Designing a minibinder against the CRM domain of maize CFM3

The target is a CRM domain from CFM3, a chloroplastic/mitochondrial factor of Zea mays.

Target sequence: ETITDEERFMFRKLGLRMKAFLLLGRRGVFDGTIENMHLHWKYRELVKILVKAKSFADVKRIALSLEAESGGILVSVDKVSKGYAIVVFRGKNYRRPSSLR

The starting binder, a helical protein of 94 residues: NEIAKELIKKAKNPGLRAFLQKLHKKIEAAGPETKKIKKLWKKLKKVAEEIMELIEKLEKADEDEFEKLMEKNHKKYEELDELAEELEEEAAKQ

Here is the predicted structure of the unmutated complex.
Amino acid sequence: ETITDEERFMFRKLGLRMKAFLLLGRRGVFDGTIENMHLHWKYRELVKILVKAKSFADVKRIALSLEAESGGILVSVDKVSKGYAIVVFRGKNYRRPSSLR
Amino acid sequence: NEIAKELIKKAKNPGLRAFLQKLHKKIEAAGPETKKIKKLWKKLKKVAEEIMELIEKLEKADEDEFEKLMEKNHKKYEELDELAEELEEEAAKQ
Repeated sequence: ETITDEERFMFRKLGLRMKAFLLLGRRGVFDGTIENMHLHWKYRELVKILVKAKSFADVKRIALSLEAESGGILVSVDKVSKGYAIVVFRGKNYRRPSSLR
Repeated sequence: NEIAKELIKKAKNPGLRAFLQKLHKKIEAAGPETKKIKKLWKKLKKVAEEIMELIEKLEKADEDEFEKLMEKNHKKYEELDELAEELEEEAAKQ
């Protein structure tokens, strides 16, 4: 599943205005992050994840891992005042995985 | 290290359990359990149990309750991360 460039632009704008849903420290708690993303996606199409990472390259790697593990669509990775923001869209045909219940 | 093992067994949520397992493994590898590490595990256990309760509430929450519970869950994960960092720092002194 993919999104258009216009959709990506709109989702980025909307996502950056959201309160950060989850702060990822340097620990890299991906399994817990994935489950929390799916909890958030029950009622919101977008999730904003604030990452306190050392470099943009590290954040990009984290963002790609989040996309792969969650099944969502990576919208954007942006530098923000408190670190980096990763916005992930749940997908147009989103269905919550039953194994997360 | 009984506190960590018991807590891991209690964590029905796979993501929280994986977090606890990885943390426990890292702390165990750093050395034997000191009194300070045991005390930090007790504090972490309390926060993790609160997260477990919030996850159950979030599974049942309607849209009106959702944002408030997610905000509480986020704050508790921040507390959990801070305690895990304290554990790692204390273990690193060994």

The target's site includes a hydrophobic stretch at F21, L22 and L23, a helix bearing N36, L39, H40 and Y43, and basic residues such as R26, R27, R44 and K52. All structures and outcomes here are predictions, with no experimental measurements behind them.

1. Binder M70 rests against target F21, L39 and H40, and binder D81 pairs with target R27. Does M70A/D81E retain, exceed or fall short of the starting design's binding? It is predicted to fall short. No reliable bound arrangement emerges, and neither replacement can be blamed alone.

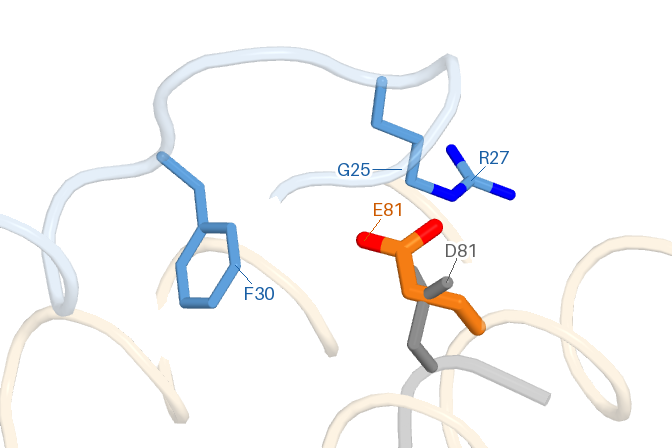
D81E beside target G25, R27 and F30, with the old side chain gray, the new one orange and target residues blue. These views use one predicted model apiece and draw its polar contacts as dashes; the text goes by what most predictions agree on, which may be fewer bonds.

2. Binder G15 hydrogen-bonds through its backbone to target E35, while binder F66 and M70 share target L39 and H40. With G15N/F66K/M70I as the only difference, would binding stay the same? No, predicted binding decreases, and the binder's placement is uncertain. Putting lysine in a hydrophobic contact may be costly, though the other replacements could contribute.

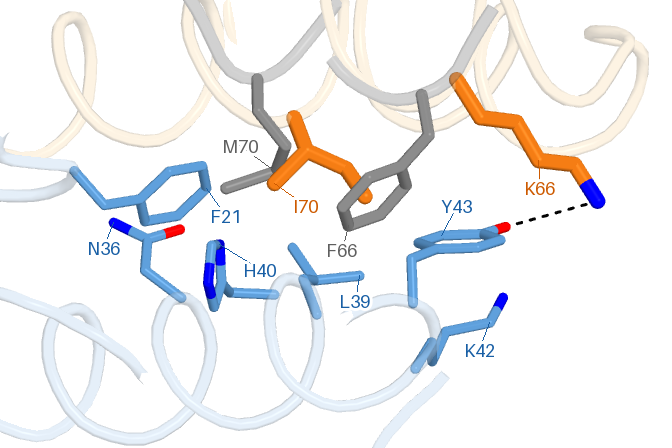
M70I and F66K near target F21, L39, H40 and Y43.

3. Binder H74 lies along target F21, L22 and L23, hydrogen-bonding to the F21 backbone, and binder D81 pairs with target R27. Can you tell me whether H74F/D81E gains or loses affinity? The prediction is a probable loss. There is no dependable model of the complex to explain it.

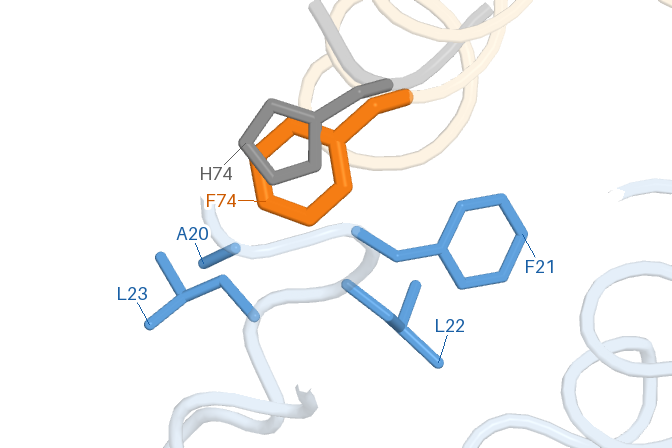
H74F beside target A20, F21, L22 and L23.

4. Binder L58 touches target L39, binder E59 pairs with target R96, and binder Y77 leans on target N36. Would you expect L58V/E59N/Y77H to be an improvement? No, it is a predicted step backward, with no settled binding position. The shorter side chains may miss their partners. The starting design remains the running best.

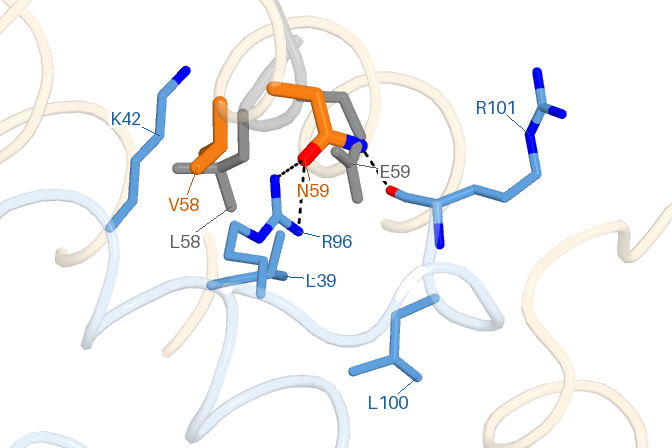
E59N and L58V near target L39, K42 and R96.

5. Binder H74 bonds to the backbone of target F21, and binder E85 only grazes target R27. Does H74F/E85D match, exceed or fall short of the running best? It roughly matches it in predicted binding and is not kept. F74 covers target A20 through L23 plus L50, and D85 forms salt bridges with target R26 and R27. Losses may offset this: the histidine's hydrogen bond goes, as does the salt bridge from binder K22 to target D31.

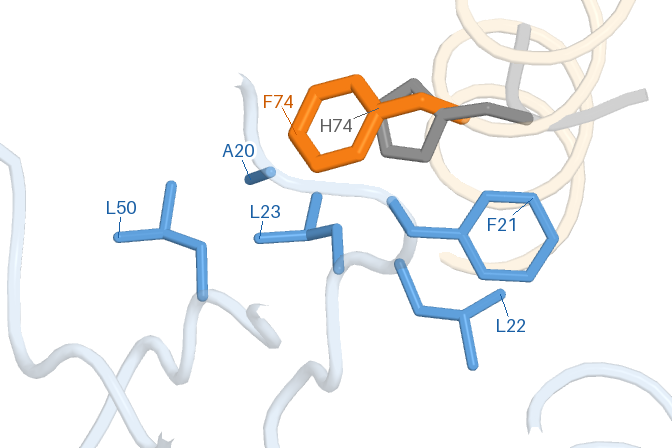
H74F among target A20, F21, L22, L23 and L50.

6. Take that pair again and also replace binder Y77, which rests on target N36. Would H74F/Y77Q/E85D leave binding unchanged? No, predicted binding increases, making this the running best. F74 and D85 make the contacts just described, while Q77 touches target L22 and hydrogen-bonds to the backbone of target F21 and L23. The binder shifts, losing its salt bridge to target R96. Only Y77Q separates this variant from the previous one, so glutamine makes the difference here, plausibly because its amide satisfies exposed backbone groups.

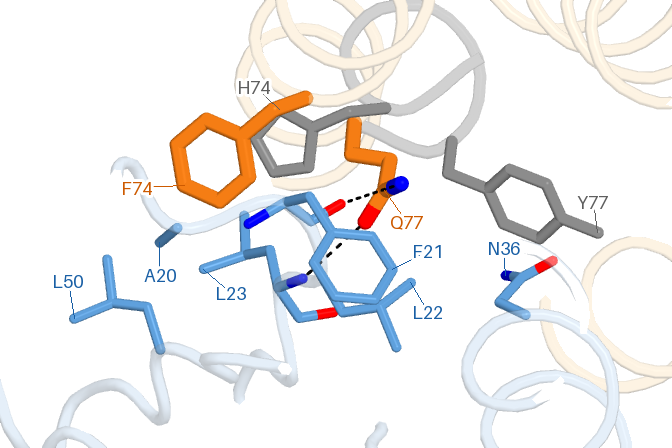
H74F and Y77Q with target F21, L22, L23, N36 and L50.

7. Binder E2 has no lasting contact, whereas binder D81 now touches target L23 and pairs with target R27 and K52. Does E2K/D81E gain or lose affinity? Predicted affinity is about the same, so the running best stands. K2 finds no steady partner. E81 keeps the target R27 salt bridge but loses target K52, which new contacts elsewhere with target V29 and R101 may balance.

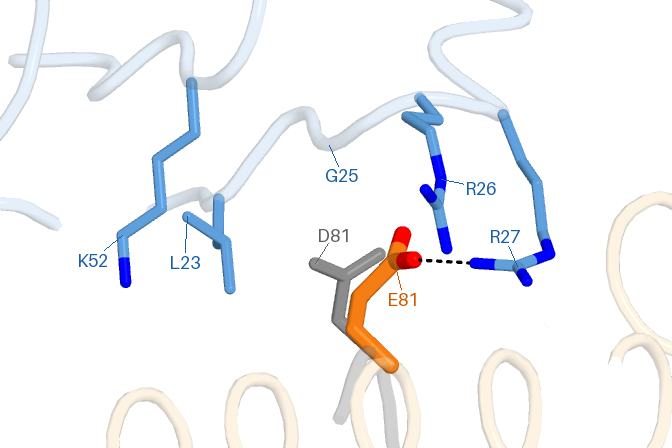
D81E near target L23, R27 and K52.

8. Binder M70 now contacts target F21 and H40, and binder E2 sits outside the interface. Is E2K/M70A an improvement? Yes, a predicted improvement, and both replacements carry forward. K2 remains unengaged, A70 touches only target F21, and binder K22 gains a hydrogen bond to the backbone of target R27. A small side chain may suit the shifted binder, though its effect is not isolated. The first variant also carried M70A, but with a different companion and background.

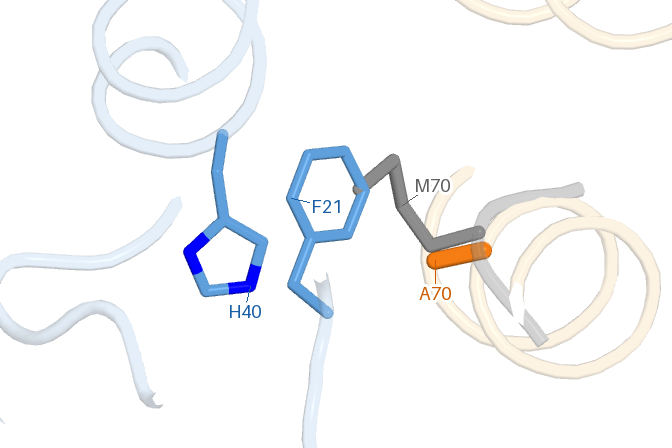
M70A beside target F21 and H40.

9. Binder E56 has no steady partner, and binder D62 just brushes target Y43. If E56K/D62S were the only difference, would binding remain the same? Yes, about the same by prediction, and the variant is set aside. K56 stays free and S62 still brushes target Y43, suggesting that both positions are peripheral.

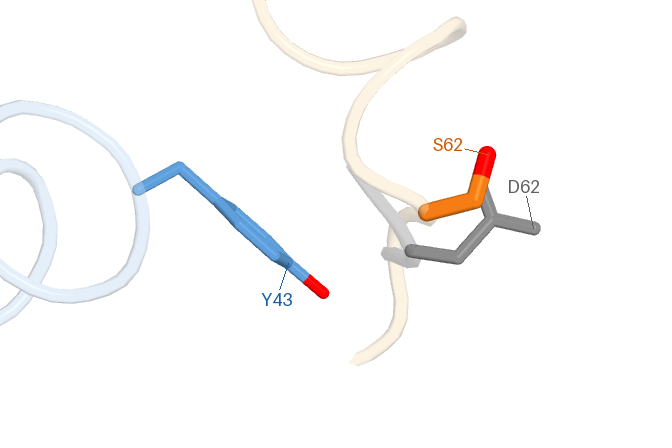
D62S next to target Y43.

10. Binder F74 covers the target's hydrophobic stretch and L50, while binder A84 meets target R27. Does F74M/A84Q retain, exceed or fall short of the running best's binding? It is predicted to fall far short, with no trustworthy bound structure. Methionine may be a poor substitute for the flat ring, or glutamine may crowd target R27.

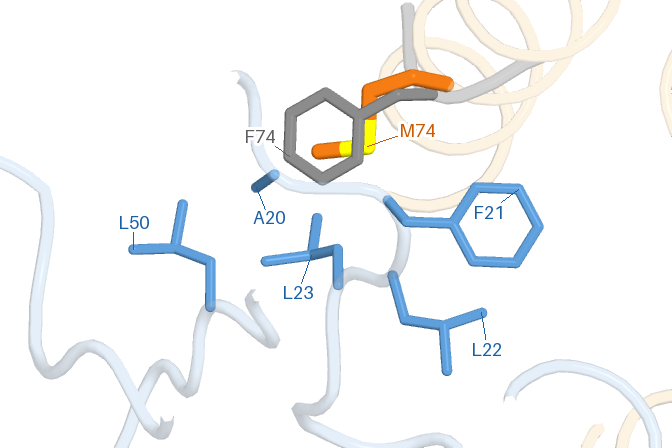
F74M among target A20, F21, L22, L23 and L50.

11. Binder P14 touches target E35, and binder L58 sits against target F21 and L39. Would you say P14T/L58M loses or gains affinity? It makes a large predicted gain and becomes the running best. T14 scarcely reaches target E35, M58 keeps leucine's partners, and binder E59 regains its salt bridge to target R96. Flexible methionine may fit better, or removing proline may relax the loop, but these modest contact changes do not explain so large a gain.

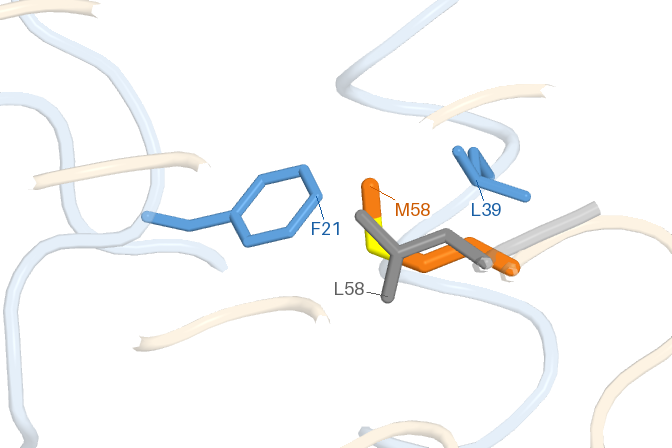
L58M beside target F21 and L39.

12. Binder D62 skims target Y43, and binder D81 bridges target R27 and K52. Does D62S/D81E improve on the running best? No, the prediction is probably a step backward. S62 changes little, while E81 again loses target K52 and a backbone hydrogen bond with target R27. The shorter aspartate seems to fit these basic neighbors better.

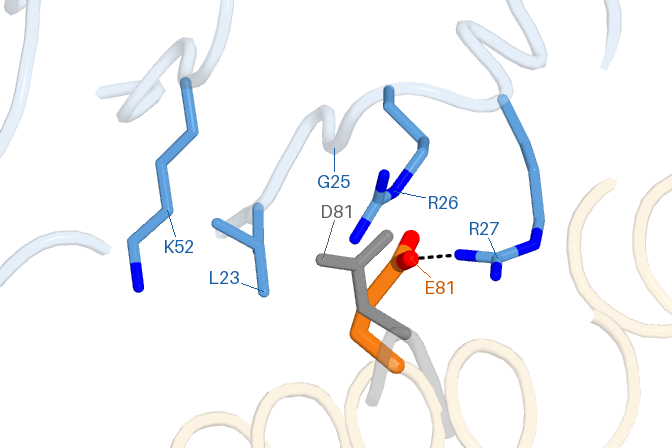
D81E with target L23, R26, R27 and K52.

13. Binder E59 contacts target L39, K42 and R96, and binder Q77 bonds to the target's backbone. Does E59K/Q77Y match, exceed or fall short of the running best? Its predicted binding falls short. K59 keeps only its backbone hydrogen bond to target K42. Y77 gives up glutamine's hydrogen bonds for one to target N36 and lies against target L23 and F30. Both that exchange and the reversed charge near target R96 could contribute.

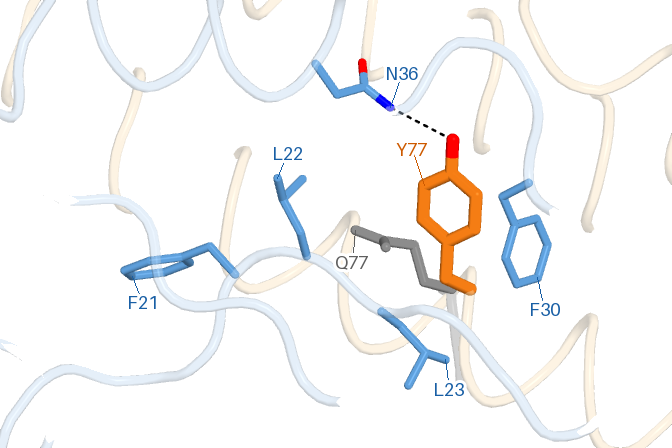
Q77Y near target F21, L23, F30 and N36.

14. Binder G15 lightly touches target F30, G32 and E35, binder F19 rests on target R27 and F30, and binder E71 pairs with target K19. Would G15H/F19A/E71W leave binding the same? No, predicted binding drops sharply. H15 bonds to the backbone of target D31, A19 touches only target V29, and W71 meets target K19 without a salt bridge. Binder M58 and E59 also lose contacts. Crowding, lost aromatic packing and lost charge pairing are all plausible causes.

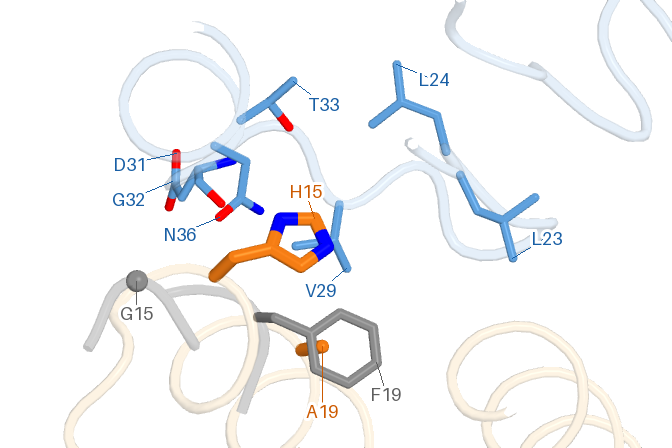
G15H and F19A near target V29, D31 and G32.

The overall best design comes from variant 11. It carries E2K/P14T/L58M/M70A/H74F/Y77Q/E85D and is predicted to bind far better than the start.

Final sequence: NKIAKELIKKAKNTGLRAFLQKLHKKIEAAGPETKKIKKLWKKLKKVAEEIMELIEKMEKADEDEFEKLAEKNFKKQEELDELADELEEEAAKQ

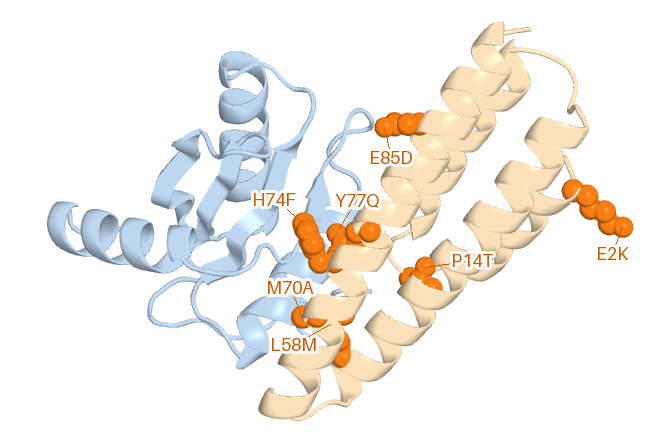
The whole final complex, with the target pale blue, the binder pale orange and side chains that differ from the start as orange spheres.

So what does this target want? The predictions favor a hydrophobic center, with binder F74 over the target's A20 through L23 and L50, and binder M58, F66 and a small A70 around target F21. Alongside, they prefer glutamine to tyrosine at binder position 77, where it bonds to the target's backbone. Binder F19 adds aromatic packing against target R27 and F30.

Around that center they favor acidic side chains: binder D81 for target R27 and K52, binder D85 and E88 for target R26 and R27, and binder E59 and E71 for target R96 and K19, respectively. They discourage lysine at binder positions 59 and 66, removal of the rings at 19 and 74, and probably glutamate at 81, although each of these warnings comes from a variant with more than one replacement.